# Reshaping an Antibody Surface for a Bacterial Sugar-Transport Protein

## The target and the starting design

The target is the IIB subunit of a PTS sugar transporter from Clostridia, part of the system with which bacteria import and phosphorylate sugars. The binder is an antibody Fv, a VH domain paired with a VL domain. All the structures and binding outcomes here are computed, not measured, and whether any of these designs really binds is unknown.

Target sequence: MKIITVCGMGLGTSLMMKMNIESVLKKLGKSAQIDNVDLGSIKGVDADLIIASKEMETRLNSLKCPKIFINNLIDQSELEQKLRDFFKN

Starting design, VH and VL: VH: EVKLVESGGGLVKPGGSLKLSCAASGFTLSGYFMSWIRQTPEKRLEWVATIAGYGSSAYYPDSVKGRFTISKDNARNTLYLQMSSLRSGDTALYYCTRIDYKTIAFDVWGQGTTVTVSS VL: DVLMTQTPLSLPVSLGDQASISCRSSQSLVDFGGDIDLEWYLQKPGQSPKLLIYKLSNRFSGVPDRFSGSGSGTDFTLKISRVEAEDLGVYYCFQNYYLPPTFGSGTKLEIK

Backbone model:
Amino acid sequence: MKIITVCGMGLGTSLMMKMNIESVLKKLGKSAQIDNVDLGSIKGVDADLIIASKEMETRLNSLKCPKIFINNLIDQSELEQKLRDFFKN
Amino acid sequence: EVKLVESGGGLVKPGGSLKLSCAASGFTLSGYFMSWIRQTPEKRLEWVATIAGYGSSAYYPDSVKGRFTISKDNARNTLYLQMSSLRSGDTALYYCTRIDYKTIAFDVWGQGTTVTVSS
Amino acid sequence: DVLMTQTPLSLPVSLGDQASISCRSSQSLVDFGGDIDLEWYLQKPGQSPKLLIYKLSNRFSGVPDRFSGSGSGTDFTLKISRVEAEDLGVYYCFQNYYLPPTFGSGTKLEIK
């Protein structure tokens, strides 16, 4: 499973977002390859899921890949809820 | 009433090991990103380790990577820093810190525990 | 690593003075969302550091409005409009834009 993260913030926050996803996935008994991609490189992305901050939604609307938008990049409860919903379908 | 209390510091020889503890009260430790930050004798602040809320993802600077391990014990609401292969450059006051998820900044600090690495 | 250089090292003031503390990064701090991941901390004598400012200019809860943060690129400033005795101590800037995140060298605010 391949997850792409899109973050409009610096590398420190992007790392924490990745750490949050890794930790939640492990709790759910899942694994994934997680790579961060900036907005300039998002075209042609081939991924099973895009996880991005909520403020990126309007810039990512045209992409066909499934998308999860989160309000707080390091809030594990928000991310867990949205990933549980994704894995049900 | 949120509080962090570090313990386990002391005098240790180069090459030695030490395990620091940080007892959390007033909040559930497993819900938060936590960090260790150290203050050198020269009063410089240095980031040492960060652990995700659920505790299975952690990151370190190159200066301590492979020698230090951050971990959590949810049953005891306690954060740890396992230090090994200690060097004189690791001498510092070690702070346990909480990362606030709204600000993404260190909103709670303990009082620190001193590690001295000396022959 | 990004070097965060603070000037001055020591800033002697009289109570009631305006104070200005500078922090300069060795690389430009750039943010896609317009947020700059720069923070300010105060360490009062005998205490641990405490958060003052996050994301360049936002005051943390309980921080008086006499504190303000600003800047862009590589140059950042913390201003105190009217220094009080409780403001004395060492101020540190901090960046989490580049890895590893790094603290500034510190500026001691002290009585003249």
């Amino acid at each position: 499973m391949k997850i792409i993260t899109v973050c409009g913030m610096g590398l420190g926050t992007s790392l924490m977002m990745k750490m949050n996803i890794e930790s939640v996935l492990k709790k759910l008994g899942k694994s994934a390859q997680i790579d961060n991609v900036d907005l300039g490189s998002i075209k042609g992305v081939d991924a099973d899921l895009i996880i991005a901050s909520k403020e990126m939604e309007t810039r990512l609307n045209s992409l066909k890949c499934p998308k999860i938008f989160i309000n707080n990049l390091i809030d594990q409860s928000e991310l867990e809820q949205k990933l549980r919903d994704f894995f049900k379908n | 009433e949120v509080k962090l209390v570090e313990s386990g510091g002391g005098l240790v020889k180069p090459g030695g090991s030490l395990k620091l503890s940080c007892a959390a009260s007033g909040f559930t430790l497993s819900g938060y990103f936590m960090s260790w930050i150290r203050q050198t004798p020269e009063k410089r602040l240095e980031w040492v380790a960060t652990i995700a809320g659920y505790g299975s993802s952690a990151y370190y600077p190159d200066s301590v990577k492979g020698r230090f391990t951050i971990s959590k014990d949810n049953a005891r609401n306690t954060l740890y820093l396992q230090m090994s292969s200690l060097r004189s450059g690791d001498t510092a006051l070690y702070y346990c810190t909480r990362i606030d998820y709204k600000t993404i900044a260190f909103d709670v600090w303990g009082q620190g525990t001193t590690v001295t690495v000396s022959s | 690593d990004v070097l965060m250089t603070q000037t001055p090292l020591s800033l002697p003031v009289s109570l009631g003075d305006q104070a200005s503390i500078s922090c300069r990064s060795s690389q430009s701090l750039v943010d896609f969302g317009g947020d700059i991941d720069l923070e300010w901390y105060l360490q009062k004598p005998g205490q641990s550091p405490k958060l003052l400012i996050y994301k360049l200019s936002n005051r943390f809860s309980g921080v008086p409005d006499r504190f303000s943060g600003s800047g862009s690129g590589t140059d950042f400033t913390l201003k105190i409009s009217r220094v009080e005795a409780e403001d004395l101590g060492v101020y540190y800037c901090f960046q989490n834009y580049y890895l590893p995140p790094t603290f500034g060298s510190g500026t001691k605010l002290e009585i003249k």

Residues are numbered sequentially along each chain. In the starting model, VH lies along a target helix. Phe33, Ala52 and Tyr59 rest against target Met19, while Ile99 and Ile104 meet target Met16. Tyr54 reaches the far end of the helix and a neighboring one, touching target Lys27 and Gln76 and hydrogen bonding to target Glu80. VL covers the glycine-rich loop before the helix: Phe32, Asn96 and Tyr97 pair backbone to backbone with target residues between Gly8 and Gly12, and Leu99 sits against target Leu11 and Leu15.

Each variant below is built on the current lead, the best design so far, and is compared with it.

## VH Ser57Trp

Ser57, in CDR-H2, touches target Met19 and hydrogen bonds to target Glu22. The mutation replaces this small polar residue with a large aromatic one. The variant underperforms the starting design in silico by a wide margin, so the lead is unchanged. The model no longer settles on a reliable placement, so no new contacts can be read. Trp57 is probably too bulky for the space Ser57 occupies.

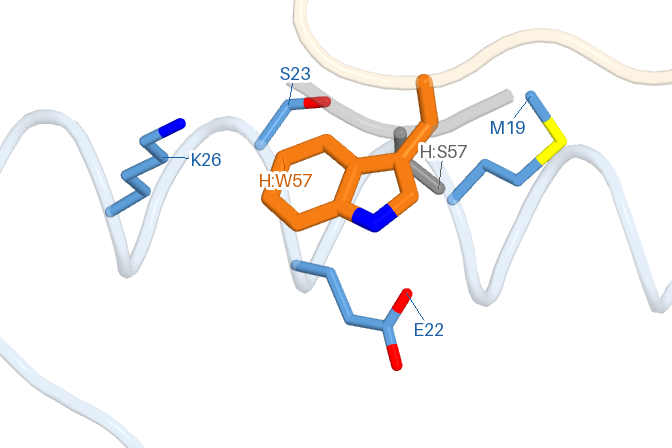
VH Ser57Trp, with the old side chain gray, the new one orange and target Met19, Glu22, Ser23 and Lys26 blue. Each close-up shows one of several predicted models, with close polar atoms joined by dashes; a bond that most other predictions lack is treated as absent in the text.

## VL Asn96Leu

Asn96, in CDR-L3, lies against target Gly12 and shares a backbone-to-backbone hydrogen bond with it. Leu96 exchanges a polar side chain for a greasy one of similar size. This variant outperforms its parent in silico and becomes the current lead. The backbone bond survives, and Leu96 also reaches target Met16. Added hydrophobic contact is the likely reason. Elsewhere, VH Tyr101 gains contact with target Asp75 but loses its backbone bond to target Asn72.

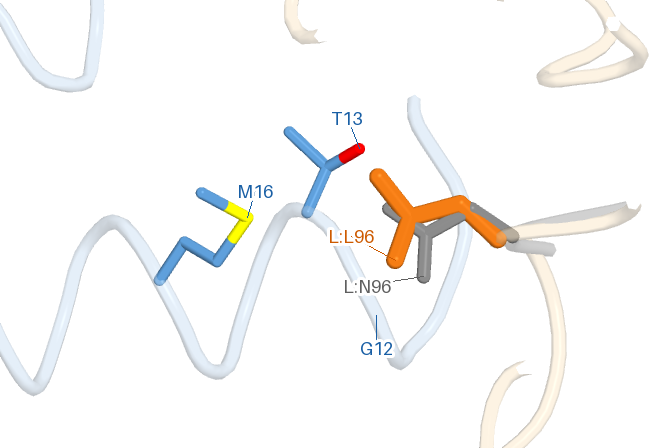
VL Asn96Leu beside target Gly12, Thr13 and Met16.

## VH Tyr54Phe with VL Asp37Asn

In the current lead, VH Tyr54 lies against target Ser23, Val24, Lys27 and Gln76, and its side chain hydrogen bonds to target Lys27 and Glu80. VL Asp37, in CDR-L1, hydrogen bonds to target Thr13. One mutation removes a hydroxyl, the other a negative charge. The pair is strongly disfavored by the calculation, and the lead stands. Phe54 keeps the packing and the backbone bond to target Gln76 but loses the side-chain hydrogen bonds, while Asn37 retains only a slight contact with target Met9. Lost polar contacts may explain the drop, though the pair cannot say which mutation matters more.

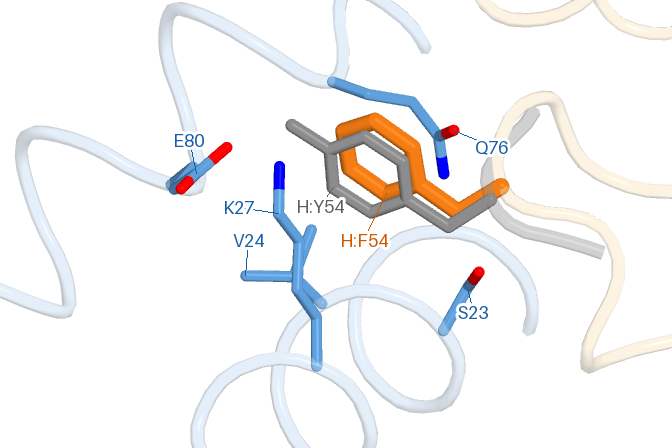
VH Tyr54Phe beside target Ser23, Val24, Lys27, Gln76 and Glu80.

## VH Phe33Tyr with VL Tyr97Asp

VH Phe33, in CDR-H1, is surrounded by target Met16, Met19, Asn20 and Ile74. VL Tyr97 covers target Gly10 and pairs through its backbone with target Leu11 and Gly12. Here Phe33 gains a hydroxyl, and Tyr97 gives way to a small, charged residue. The variant is expected to be a much weaker binder, and it is set aside. Its placement is too uncertain to interpret. A polar group among greasy neighbors and the loss of an aromatic ring are both plausible causes, but they are not separated.

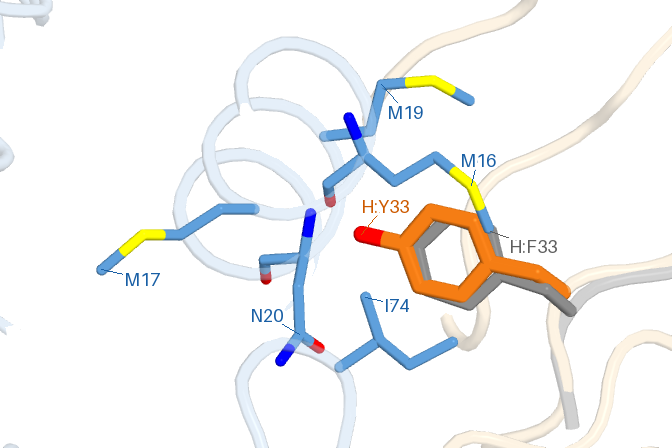
VH Phe33Tyr, laid onto the earlier design's pose, with target Met16, Met17, Met19, Asn20 and Ile74.

## VH Tyr54Asp with VH Ile99Leu

Tyr54 has the same contacts as before, and Ile99, in CDR-H3, rests on target Met16. Asp54 is short and negatively charged; Leu99 is merely a differently shaped hydrophobic residue. The variant comes out far behind in the prediction, leaving the lead in place. No dependable arrangement emerges. Asp54 lacks the ring that covers this patch and puts negative charge near target Glu80, a likely but unisolated cause.

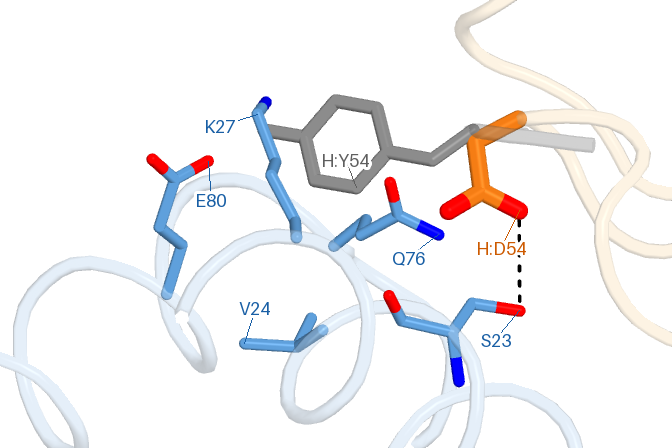
VH Tyr54Asp beside target Ser23, Val24, Lys27, Gln76 and Glu80.

## VH Gly53Leu with VH Ser57Thr

Gly53 makes only marginal contact with target Gln76, whereas Ser57 touches target Met19 and hydrogen bonds to target Glu22. Both CDR-H2 mutations add bulk, though Thr57 keeps a hydroxyl. Predicted affinity is much lower, and neither mutation is kept. The complex again lacks a trustworthy placement. Crowding is a reasonable inference, but its source within the pair is unknown.

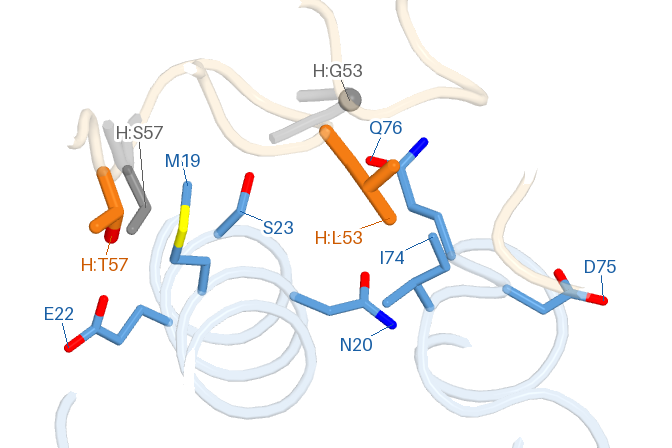
VH Gly53Leu and Ser57Thr, laid onto the earlier design's pose, with target Met19, Asn20, Glu22, Ser23, Ile74, Asp75 and Gln76.

## VH Ser30Tyr with VL Tyr97Arg

VH Ser30 offers a backbone hydrogen bond to target Gln76, and VL Tyr97 covers the target's Gly10 loop as before. The mutations introduce an aromatic ring at one edge and a long positive side chain at the other. The calculation disfavors this variant heavily, so the lead remains. Tyr30 keeps the backbone bond and adds a hydrogen bond to target Lys27, but Arg97 loses the contact with target Gly10 and the backbone bond with target Gly12. VH Tyr54 also loses its bond to target Lys27. The weaker hold on the glycine loop may outweigh the gain.

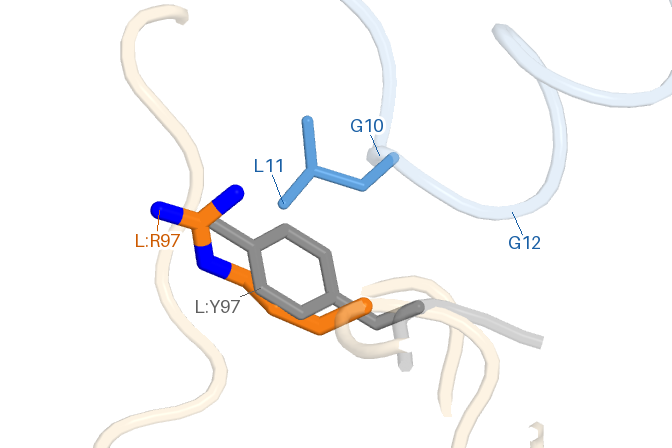
VL Tyr97Arg beside target Gly10, Leu11 and Gly12.

## VH Ser56Ala with VL Gly33Leu

VH Ser56 hydrogen bonds to target Ser23 and touches target Lys26. VL Gly33, in CDR-L1, has only a glancing contact with target Gly8. One mutation removes a hydroxyl; the other adds a hydrophobic side chain. The variant comes out ahead in the prediction, and both mutations join the current lead. Ala56 still touches target Ser23 and Lys26, while Leu33 now reaches target Met56. That new hydrophobic contact is a likely contributor, although the pair does not divide the credit. The bond from VL Asp37 to target Thr13 disappears without preventing the gain.

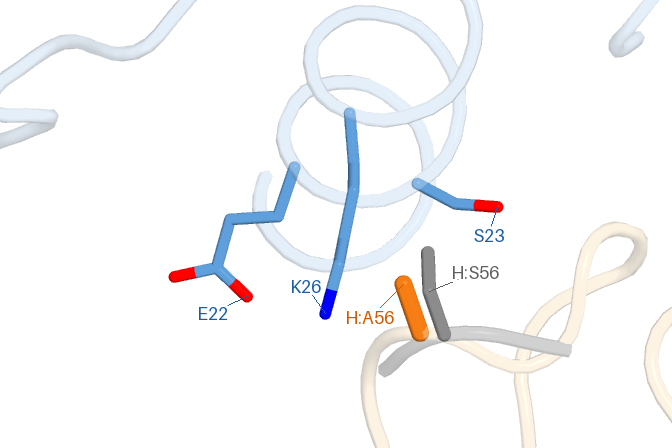
VH Ser56Ala beside target Glu22, Ser23 and Lys26.

## VH Phe33Tyr with VH Gly55Met

Phe33 retains its greasy surroundings on the target, and Gly55 lightly touches target Ser23. The mutations add a hydroxyl in CDR-H1 and a long, flexible side chain in CDR-H2. This is expected to be a far weaker binder than the lead, which is retained. No contacts can be assigned with confidence. Either the buried hydroxyl or the bulk of Met55 could be responsible.

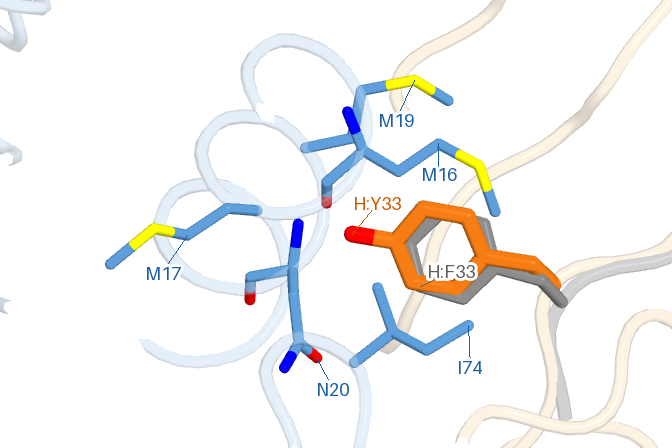
VH Phe33Tyr, laid onto the earlier design's pose, with target Met16, Met17, Met19, Asn20 and Ile74.

## VL Leu33Ile with VL Leu99Gly

Leu33 rests on target Met56, and Leu99, in CDR-L3, on target Leu11, Gly12 and Leu15. Ile33 changes the side chain's shape; Gly99 removes a side chain altogether. The variant trails the lead by a large predicted margin and is not carried forward. Ile33 falls back to a slight contact with target Gly8, and Gly99 has no lasting contact with the target. Lost hydrophobic contact is the natural inference for both together.

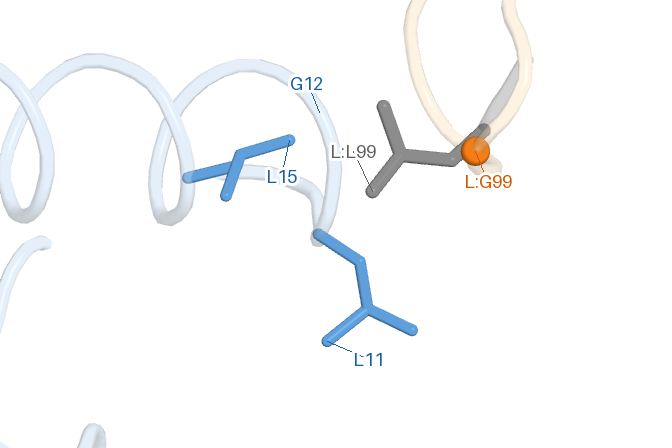
VL Leu99Gly beside target Leu11, Gly12 and Leu15.

## VH Phe33Tyr with VH Thr50Gln

Phe33 is again the residue amid target Met16, Met19, Asn20 and Ile74, while Thr50 just grazes target Met19. Both replacements are polar, and Gln50 is also longer. In silico, the variant falls far short of the lead, which does not change. Its placement is unreliable. Polar groups facing target methionines may be poorly suited, but the mutations are not tested apart.

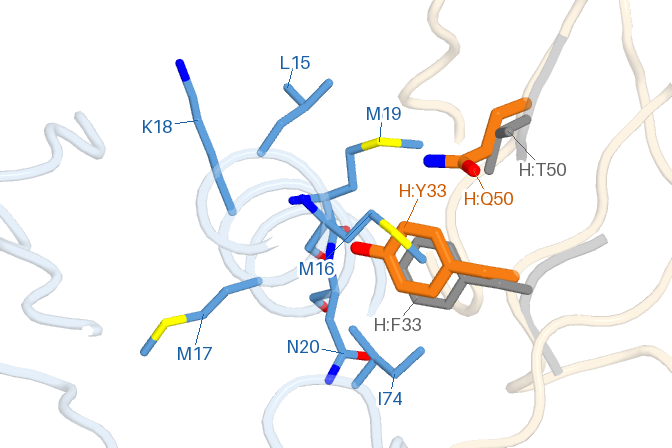
VH Phe33Tyr and Thr50Gln, laid onto the earlier design's pose, with target Leu15, Met16, Met17, Lys18, Met19, Asn20 and Ile74.

## VH Phe33Ile with VH Ile104Tyr

Phe33 keeps its usual contacts, and Ile104, in CDR-H3, touches target Met16 and Ile74. The mutations remove an aromatic ring at one position and add one at the other. Predicted affinity is much lower, so the lead holds. Ile33 keeps target Met16 and Met19 but loses Asn20 and Ile74. Tyr104 moves onto target Thr13, Asn72 and Ile74, with hydrogen bonds to Asn72 and the backbone of Leu73. These gains evidently do not compensate, perhaps because the smaller Ile33 covers less of the target.

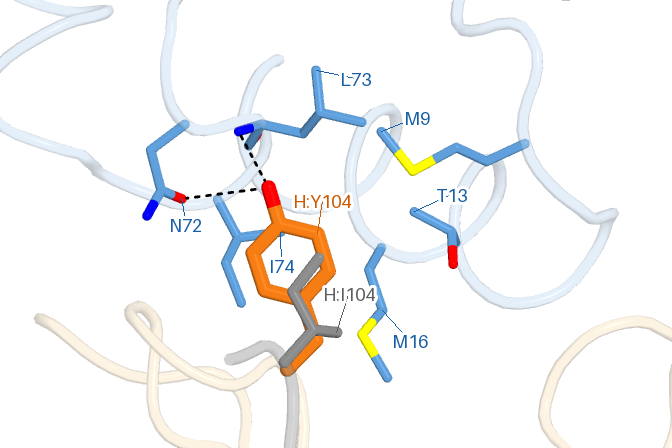
VH Ile104Tyr beside target Met9, Thr13, Met16, Asn72, Leu73 and Ile74.

## VH Ser30Asp with VL Leu33Glu

VH Ser30 contributes its backbone bond to target Gln76, and VL Leu33 its contact with target Met56. Both mutations bring in negative charge. The variant is expected to be a weaker binder, and the lead is kept. Asp30 preserves the backbone bond, and Glu33 forms a salt bridge with target Arg59 in place of the contact with Met56. VL Phe32 also loses target Leu39. The salt bridge apparently does not repay the lost hydrophobic contact.

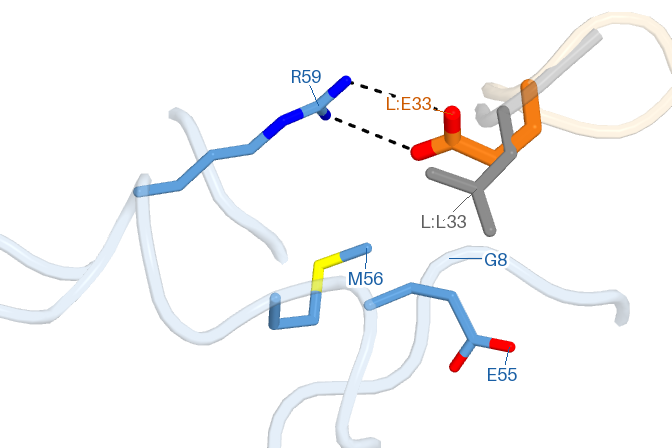
VL Leu33Glu beside target Gly8, Glu55, Met56 and Arg59.

## VL Leu33Gly

This single mutation removes the side chain that touches target Met56, restoring the glycine of the starting design. It is disfavored by the calculation, and Leu33 stays. Gly33 has no steady contact with the target, and VL Asp31 loses target Met9, even though VL Asp37 regains its hydrogen bond to target Thr13. Because nothing else changes, this comparison ties a predicted benefit to Leu33 itself, probably through hydrophobic contact.

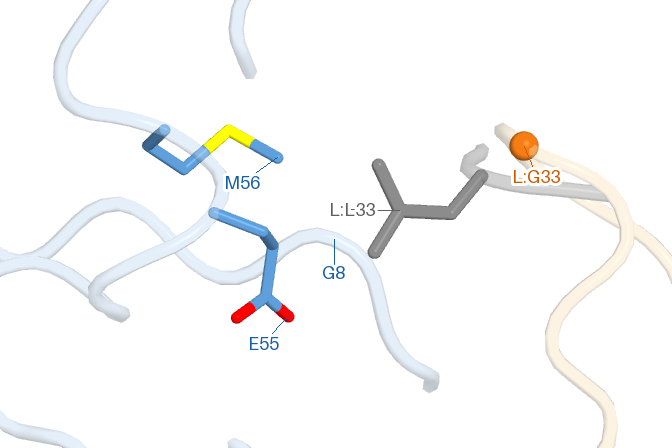
VL Leu33Gly beside target Gly8, Glu55 and Met56.

## VH Gly31Ser with VH Thr50Val

Gly31 has a slight contact with target Gln76, and Thr50 a slight one with target Met19. Ser31 adds a small polar side chain, while Val50 replaces a hydroxyl with a methyl group. The variant is favored by the calculation, and both mutations enter the lead. Ser31 touches the target no more than Gly31 did, but Val50 now rests firmly against target Met19. Better hydrophobic contact there is the likelier explanation, though Ser31 is not tested alone.

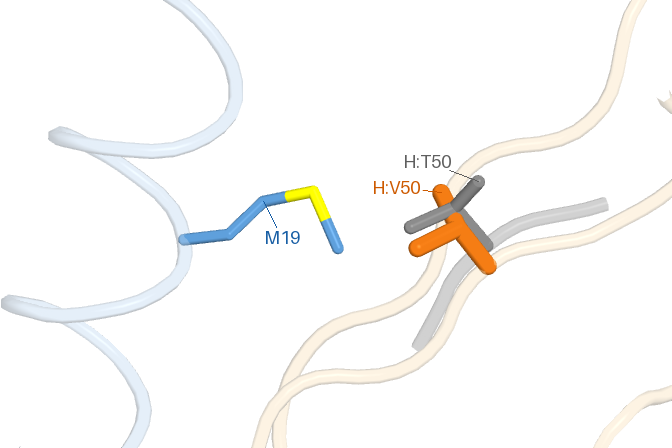
VH Thr50Val beside target Met19.

## The final design

The last lead is the best design overall. It carries VH Gly31Ser, Thr50Val and Ser56Ala with VL Gly33Leu and Asn96Leu, and it is predicted to bind far better than the starting design.

Final design, VH and VL: VH: EVKLVESGGGLVKPGGSLKLSCAASGFTLSSYFMSWIRQTPEKRLEWVAVIAGYGASAYYPDSVKGRFTISKDNARNTLYLQMSSLRSGDTALYYCTRIDYKTIAFDVWGQGTTVTVSS VL: DVLMTQTPLSLPVSLGDQASISCRSSQSLVDFLGDIDLEWYLQKPGQSPKLLIYKLSNRFSGVPDRFSGSGSGTDFTLKISRVEAEDLGVYYCFQLYYLPPTFGSGTKLEIK

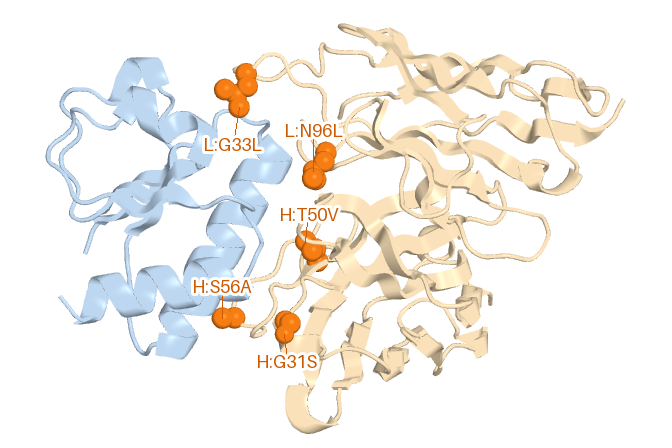
The whole final complex, with the target pale blue, the binder pale orange and the side chains that differ from the start shown as orange spheres.

## What this target wants from a binder

The predictions favor hydrophobic side chains over the target's methionine-rich helix. VL Leu96 is supported by a single mutation, as is VL Leu33 over target Met56; there, neither glycine nor a salt-bridging glutamate does as well, though the glutamate was tested alongside another change. VH Val50 suits target Met19, with its share of the credit still uncertain.

VH Phe33 is best left alone: every variant that replaces it falls far behind, but always with a second mutation present. VH Tyr54 appears to need both its ring and its hydroxyl, and VL Tyr97 its aromatic side chain rather than a charge, with the same caution. VL Leu99 and VH Ile104 are also best kept hydrophobic.

Bulk needs care in CDR-H2. Trp57 fails on its own, and larger residues at Gly53 and Gly55 appear only in failing pairs. A small residue suffices at position 56. Finally, a new hydrogen bond or salt bridge is no guarantee of a better prediction: the polar contacts gained by Tyr30, Tyr104 and Glu33 all come in variants that lose ground. On this surface, the predictions favor well-fitted hydrophobic contact first, with existing polar contacts such as those of Tyr54 and Ser57 preserved around it.